# Reviewing substitutions in a nanobody against human TXK

The starting design is a nanobody (VHH) modelled against part of the human tyrosine-protein kinase TXK.

Target sequence: GSSGSSGNKITNLEIYEWYHRNITRNQAEHLLRQESKEGAFIVRDSRHLGSYTISVFMGARRSTEAAIKHYQIKKNDSGQWYVAERHAFQSIPELIWYHQHNAAGLMTRLRYPVGLMGSSGPSSG

Starting nanobody: QVQLQESGGGLVQPGGSLRLSCAASGTSVSSIAMGWYRQAPGKERELVASILSSGETFYAESVEGRFTISRDNVKNTLYLQMNSLKPEDTAMYYCRDAYGISWGQGTQVTVSS

Predicted starting complex, target first:
Amino acid sequence: GSSGSSGNKITNLEIYEWYHRNITRNQAEHLLRQESKEGAFIVRDSRHLGSYTISVFMGARRSTEAAIKHYQIKKNDSGQWYVAERHAFQSIPELIWYHQHNAAGLMTRLRYPVGLMGSSGPSSG
Amino acid sequence: QVQLQESGGGLVQPGGSLRLSCAASGTSVSSIAMGWYRQAPGKERELVASILSSGETFYAESVEGRFTISRDNVKNTLYLQMNSLKPEDTAMYYCRDAYGISWGQGTQVTVSS
């Protein structure tokens, strides 16, 4: 029946502009450098299944290689998600919401979600 | 389909008060992070106030002590109580939730003597 469509209650990360399934660390860094705005960010899958990484551009204050930070999103025993243990959330969207308004353990706030096309359009190669 | 509808804006004199409302459908205001943003002409949209699913609140420095965010679980509505209004508070006000990806129509607040 219609109750079989439980996806209505499950967070589908693919709808969020900031989430990129199956991109690598190097691909995320490329997109962030193209954007070149402090607080530009991407959420991606980590190597460990069911784990996620936030990649954030830190701006011109640092060298290009040092300008990007990667923060692992972890899950505690209660099933909540966090980057900093003191700030755990019931879902990835709520975690991202919080860190857009409060850095709290990050070097900078998450300010600008970056899409797969970035600012340069369909070709980056 | 989640929808948020802002209302309660208007024209007030400096020092006045308004309460903005954000009526939600397709989601529960009690279980998710939500917030208010504003956009003045020629400026980018900025965070004004936020309330987490835990009930913890955050405010922009420019409105601290003057604005209060709250929610009513029975009416499924988010509120922004705006006191001691200043001309600088003139803007289109929008509500948003942590799971949303779009903006509503907004509600205009104009503070003018």

Numbering runs sequentially along each chain, without an antibody scheme. All structures and binding effects here are computed and would need testing at the bench.

The nanobody gathers around target Trp97, a helix residue: binder Ala33, Tyr37, Arg96 and Ala98 pack against it, and Ser50 forms a hydrogen bond with it. Binder Leu52 and Phe58 rest on target Tyr98, and Leu47 on target His101. In CDR3, binder Tyr99 lies along target Ser91, Pro93 and Glu94, while Ile101 meets target Tyr16.

Each step substitutes binder residues in the parent sequence, the best design so far, and is compared with it.

## Step 1: Leu52Ser, Ser53Gly and Asp97Tyr

With Leu52Ser, Ser53Gly and Asp97Tyr, predicted binding is much weaker, and no reliable pose emerges. Shrinking Leu52 in CDR2 may remove hydrophobic cover from target Tyr98. The other replaced residues only grazed the target, but could matter to loop shape.

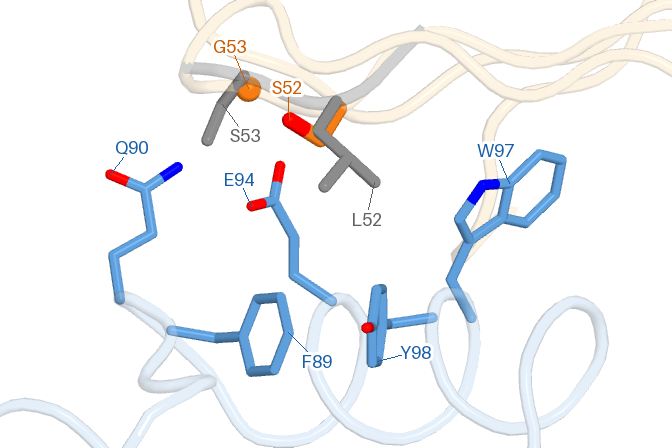
Leu52Ser and Ser53Gly on the parent's pose near target Glu94, Trp97 and Tyr98, with old side chains gray, new ones orange and target residues blue. Each close-up shows one of several predicted models, with close polar atoms joined by dashes; the text counts only contacts that most of the models share.

## Step 2: Ile32Pro

Ile32Pro in CDR1 sharply weakens predicted binding, leaving the placement uncertain. Isoleucine only brushed target Glu94, so lost contact explains little. Proline restricts the backbone and may distort the loop beside binder Ala33.

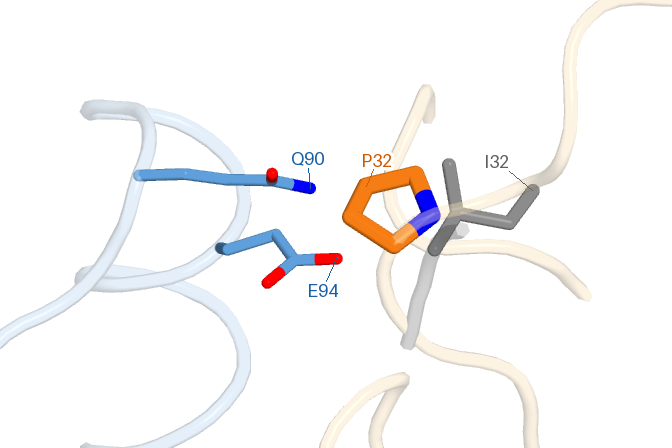
Ile32Pro on the parent's pose, with target Gln90 and Glu94.

## Step 3: Leu52Phe, Arg96Asn and Tyr99Asn

Combining Leu52Phe, Arg96Asn and Tyr99Asn gives far weaker predicted binding and no dependable pose. All three positions packed against the target. Short, polar asparagines probably cannot replace arginine's reach along target Trp97 or tyrosine's ring against target Pro93, though no substitution is tested alone.

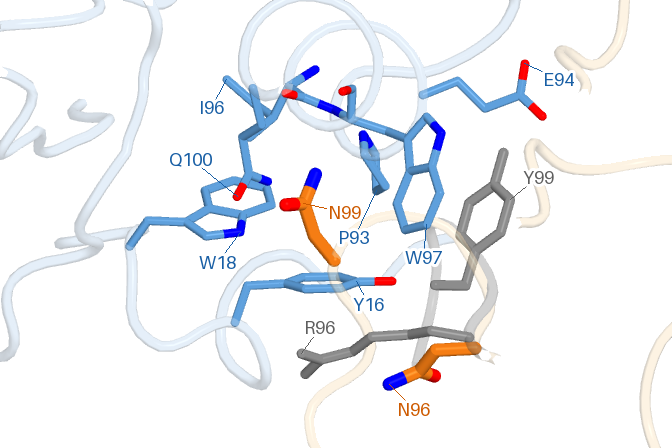
Tyr99Asn and Arg96Asn on the parent's pose, near target Tyr16, Pro93, Glu94 and Trp97.

## Step 4: Phe58Ala

After Phe58Ala, predicted binding is much weaker and the complex is unresolved. This CDR2 ring lay against target Tyr98, and a methyl group likely leaves too little surface to pack there.

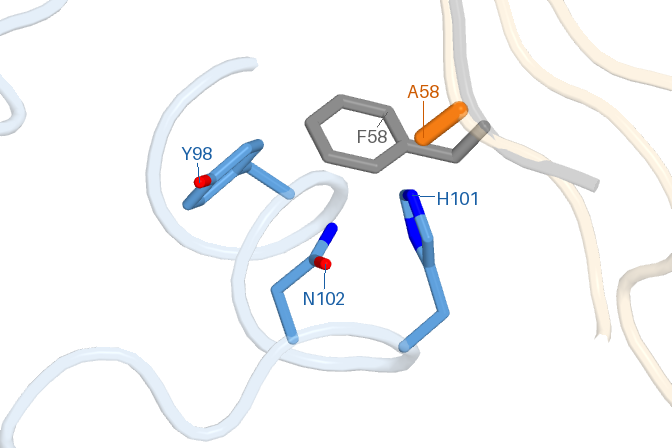
Phe58Ala with target Tyr98, His101 and Asn102.

## Step 5: Phe58Ile and Gly100Ser

Phe58Ile with Gly100Ser strengthens predicted binding. Position 58 trades target Tyr98 for target His101, suggesting that a branched hydrocarbon can serve in place of a ring. In CDR3, Ser100 skims target Tyr16 where glycine had no steady contact, while binder Tyr99 loses its backbone hydrogen bond to that residue. Either substitution could drive the gain, and both enter the parent sequence.

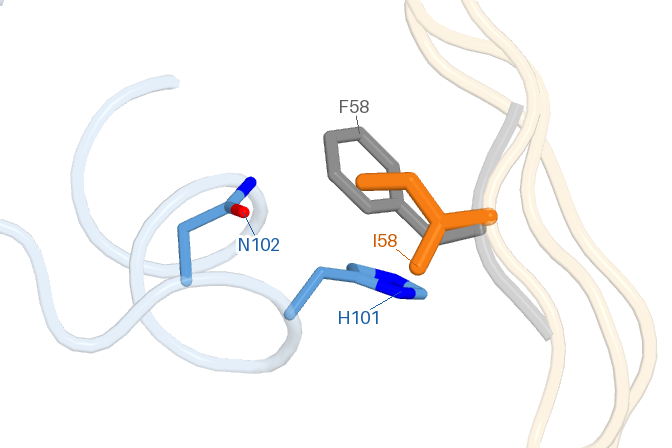
Phe58Ile near target His101 and Asn102, with the old binder laid onto the new pose.

## Step 6: Ser50Gln and Ile58Ser

Ser50Gln and Ile58Ser together make predicted binding weaker. Gln50 keeps serine's hydrogen bond to target Trp97 and its packing on target His101, whereas Ser58 loses steady contact. The missing hydrophobic bulk is a plausible cause, but glutamine may also contribute.

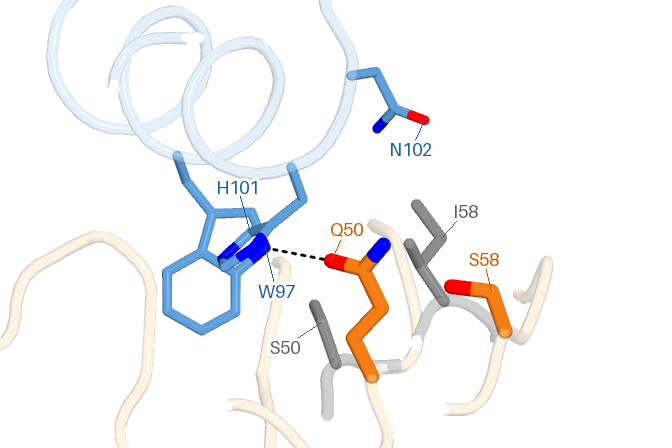
Ser50Gln and Ile58Ser with target Trp97, His101 and Asn102.

## Step 7: Ile32Lys, Ser53His and Ile101Thr

With Ile32Lys, Ser53His and Ile101Thr, predicted binding is stronger. Lys32 grazes target Glu94 as isoleucine did, His53 newly brushes target Gln90 and Glu94, and Thr101 preserves packing on target Ile15 and Tyr16. Positive charge near the glutamate might help, but these modest changes do not single out a cause. All three are carried forward.

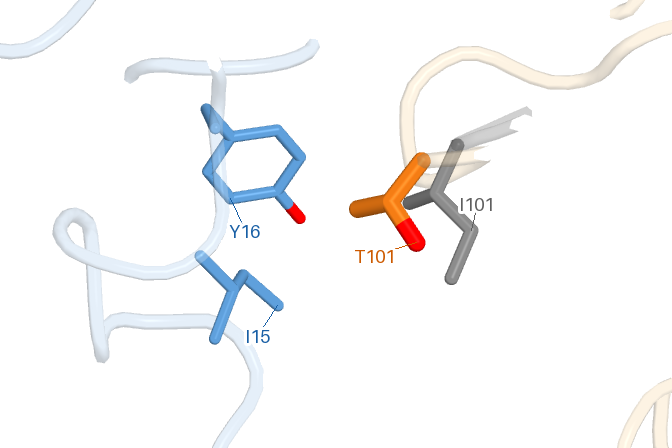
Ile101Thr with target Ile15 and Tyr16.

## Step 8: Ala33Gly and Ala98Trp

Ala33Gly plus Ala98Trp greatly weakens predicted binding, with no trustworthy pose. Both alanines packed on target Trp97, and Ala33 also made a backbone hydrogen bond to target Glu94. Glycine may loosen CDR1, while tryptophan may overfill the space under CDR3.

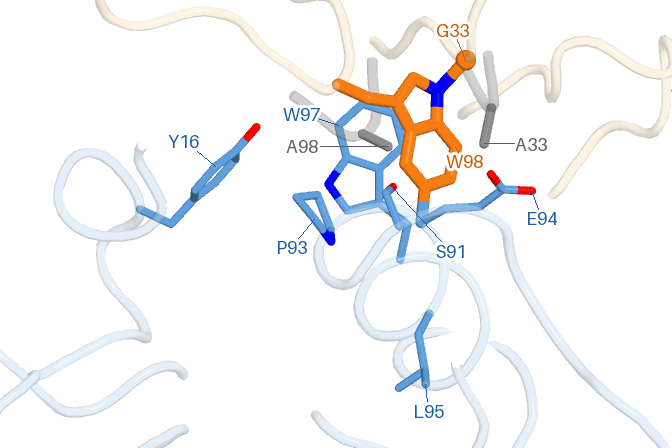
Ala98Trp and Ala33Gly near target Pro93, Glu94 and Trp97.

## Step 9: Ser50Asn

Ser50Asn alone leaves predicted binding much weaker. Asparagine keeps the hydrogen bond and packing with target Trp97 but loses target His101, as does binder Ile58. Binder Tyr37 picks up that histidine while giving up its hydrogen bond to target Gln100, and the salt bridge from binder Glu44 to target Lys37 disappears. The larger side chain seems to shift the whole interface.

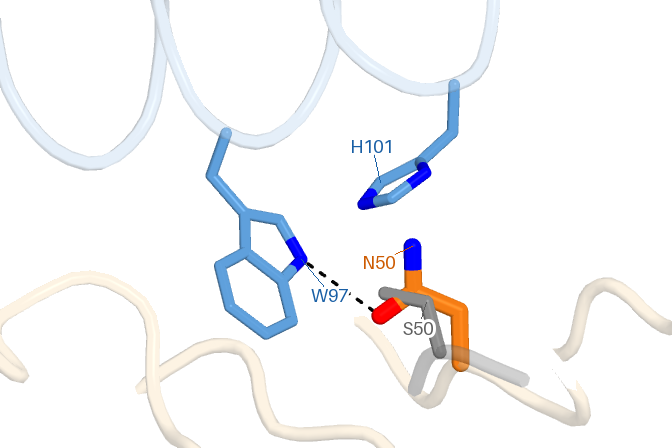
Ser50Asn with target Trp97 and His101.

## Step 10: Met34Ile

Predicted binding is stronger with Met34Ile, which joins the parent sequence. Both side chains make only marginal contact with target Trp97, but binder Leu47 now packs on that tryptophan and binder Ala98 on target Pro93. Position 34 usually faces a nanobody's core, so isoleucine may act indirectly by settling the binding surface.

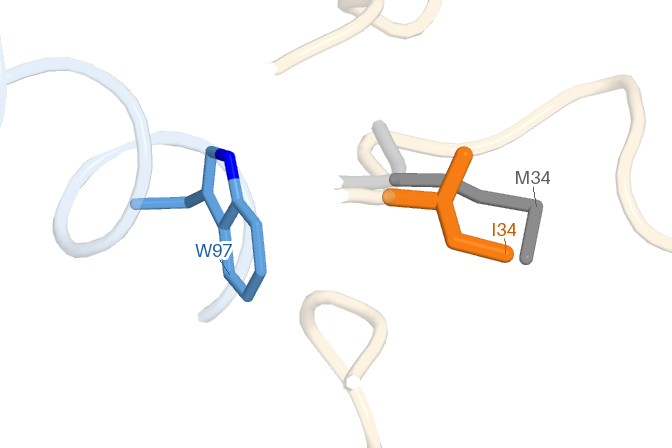
Met34Ile with target Trp97.

## Step 11: Ala33Gln, Ser50Gly and Leu52Arg

Ala33Gln, Ser50Gly and Leu52Arg yield far weaker predicted binding and an uncertain placement. Glycine lacks the hydroxyl of Ser50, which by now forms hydrogen bonds with target Trp97 and His101. Glutamine may crowd the tryptophan, and arginine brings charge to leucine's contact with target Tyr98. Any of these could be responsible.

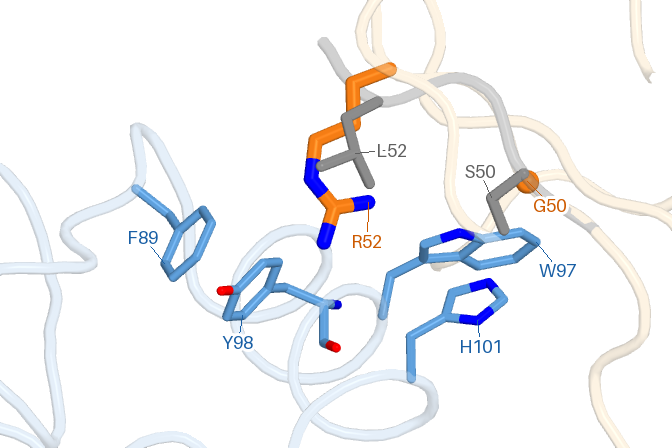
Leu52Arg and Ser50Gly on the parent's pose, near target Trp97, Tyr98 and His101.

## Step 12: Ile34Tyr and Ala98Leu

Under Ile34Tyr and Ala98Leu, predicted binding is much weaker and no clear pose remains. Ala98 fitted against target Pro93, Glu94 and Trp97, where leucine may be too large. Tyrosine could also strain the core beneath CDR1.

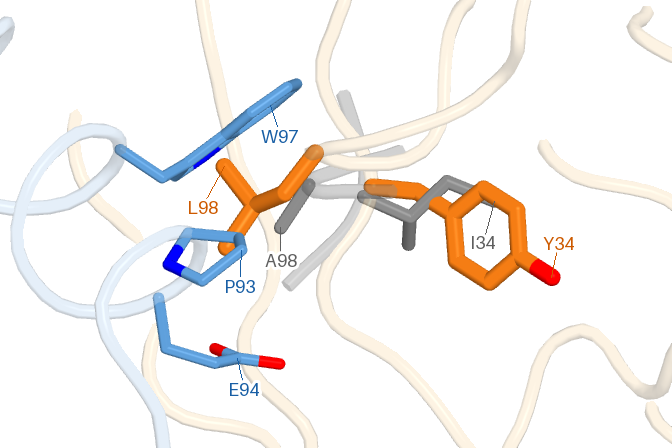
Ala98Leu and Ile34Tyr on the parent's pose, with target Pro93, Glu94 and Trp97.

## Step 13: Ile58Leu and Arg96Asn

Ile58Leu with Arg96Asn markedly weakens predicted binding, and the pose is unreliable. Ile58 spanned target Tyr98 and His101, which leucine's different branching might fit less well. Suspicion also falls on losing arginine from target Trp97, a change shared with step 3.

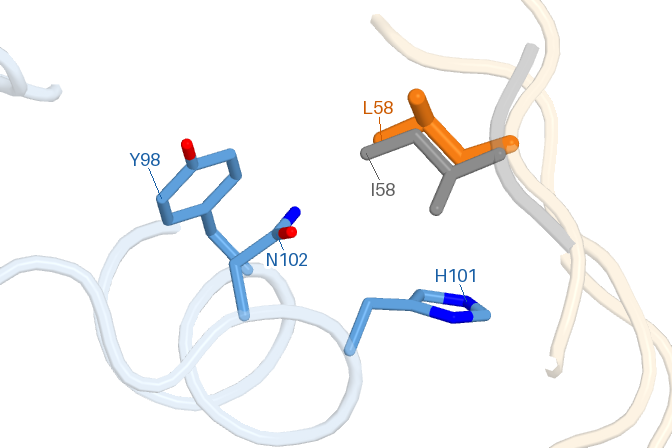
Ile58Leu on the parent's pose, with target Tyr98, His101 and Asn102.

## Step 14: Arg96Tyr and Ser100Ile

For Arg96Tyr and Ser100Ile, predicted binding is far weaker, without a settled pose. A rigid ring may not follow target Trp97 as arginine's long, charged side chain does. Ser100 only skimmed target Tyr16, but isoleucine there could reshape CDR3.

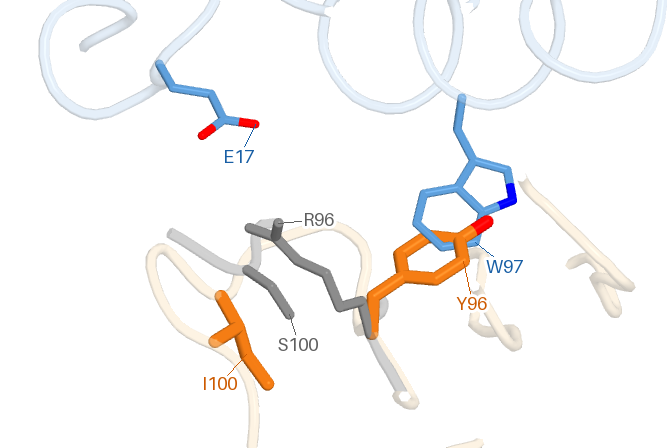
Arg96Tyr and Ser100Ile on the parent's pose, with target Glu17 and Trp97.

## Step 15: Gly35Lys

Gly35Lys makes predicted binding much weaker and leaves the complex undefined. Glycine made only slight contact with target Trp97, so its value probably lies in leaving room for the ring, room that lysine would occupy.

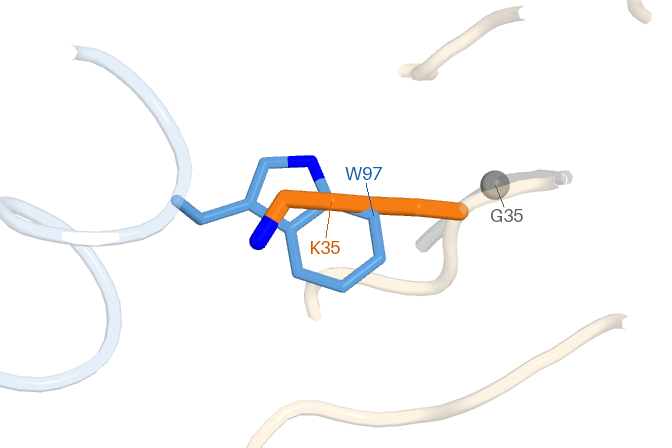
Gly35Lys on the parent's pose, with target Trp97.

## Step 16: Ile34Met and Ser50Asp

Pairing Ile34Met with Ser50Asp gives much weaker predicted binding. Asp50 retains serine's hydrogen bonds and packing, and Met34 still grazes target Trp97. Elsewhere, binder Tyr37 loses its hydrogen bond to target Gln100, Leu47 leaves target Trp97, and Ile58 leaves target Tyr98. Undoing step 10 probably contributes, and enclosing a larger, charged side chain may add to the cost.

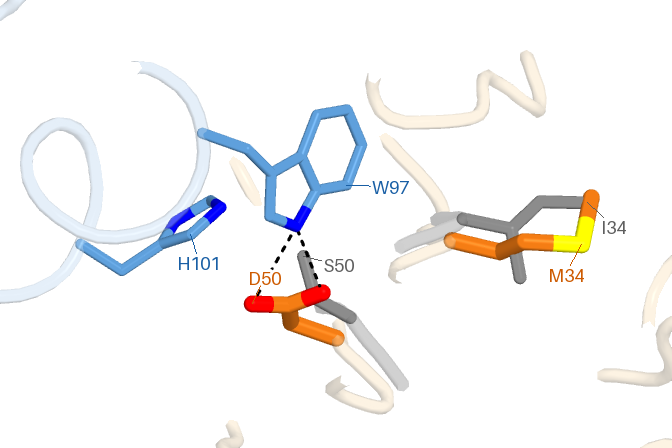
Ser50Asp and Ile34Met with target Trp97 and His101.

## Step 17: Gly35Leu, Tyr59Leu and Asp97Tyr

With Gly35Leu, Tyr59Leu and Asp97Tyr, predicted binding is far weaker and no convincing pose forms. The replaced residues only brushed target Trp97 or His101. Leucine at 35 may obstruct the tryptophan, as proposed for lysine, though the other substitutions cannot be excluded.

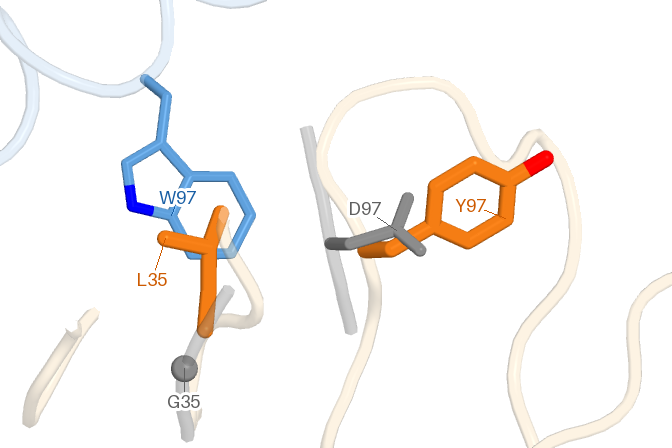
Gly35Leu and Asp97Tyr on the parent's pose, with target Trp97.

## The resulting design

The best design comes from step 10 and carries Ile32Lys, Met34Ile, Ser53His, Phe58Ile, Gly100Ser and Ile101Thr. Its predicted binding is much stronger than the starting design's, and its interface is modelled with confidence.

Final nanobody: QVQLQESGGGLVQPGGSLRLSCAASGTSVSSKAIGWYRQAPGKERELVASILHSGETIYAESVEGRFTISRDNVKNTLYLQMNSLKPEDTAMYYCRDAYSTSWGQGTQVTVSS

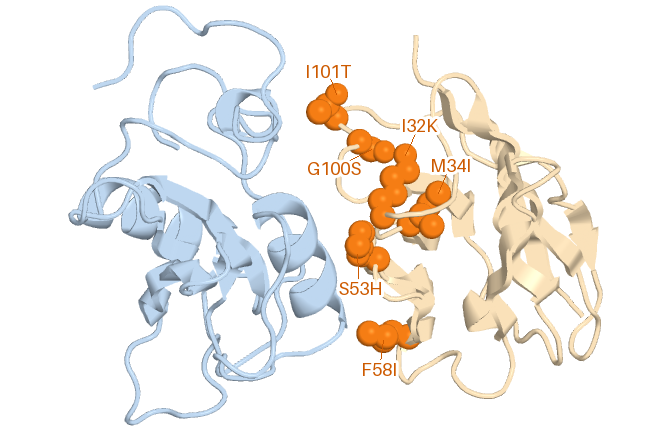
The final complex, with the target pale blue, the binder pale orange and side chains that differ from the start as orange spheres.

## What this target wants from a binder

The predictions favor a close-fitting pocket for target Trp97, with small binder residues at Ala33, Gly35 and Ala98 and larger walls from Tyr37, Leu47 and Arg96. Binder position 50 does best as serine, whose compact hydroxyl reaches target Trp97 and His101. Hydrophobic Leu52 and Ile58 cover target Tyr98 and His101, and isoleucine is preferred to methionine at binder position 34.

Around that centre, binder Tyr99 supplies a ring against target Pro93 and Glu94 and a hydrogen bond to target Ser91, while Thr101 packs on target Ile15 and Tyr16. In the framework, binder Tyr37 forms a hydrogen bond with target Gln100, and acidic Glu44 pairs with target Lys37. Of these, binder positions 37, 44 and 47 were never varied.

Single substitutions argue against proline at binder position 32, lysine at 35, asparagine at 50 and alanine at 58. Combined ones caution, less firmly, against enlarging Ala98 or replacing Ala33, Leu52 or Arg96. Keeping a local hydrogen bond is not enough, since variants can do so and still have weaker predicted binding as surrounding contacts slip.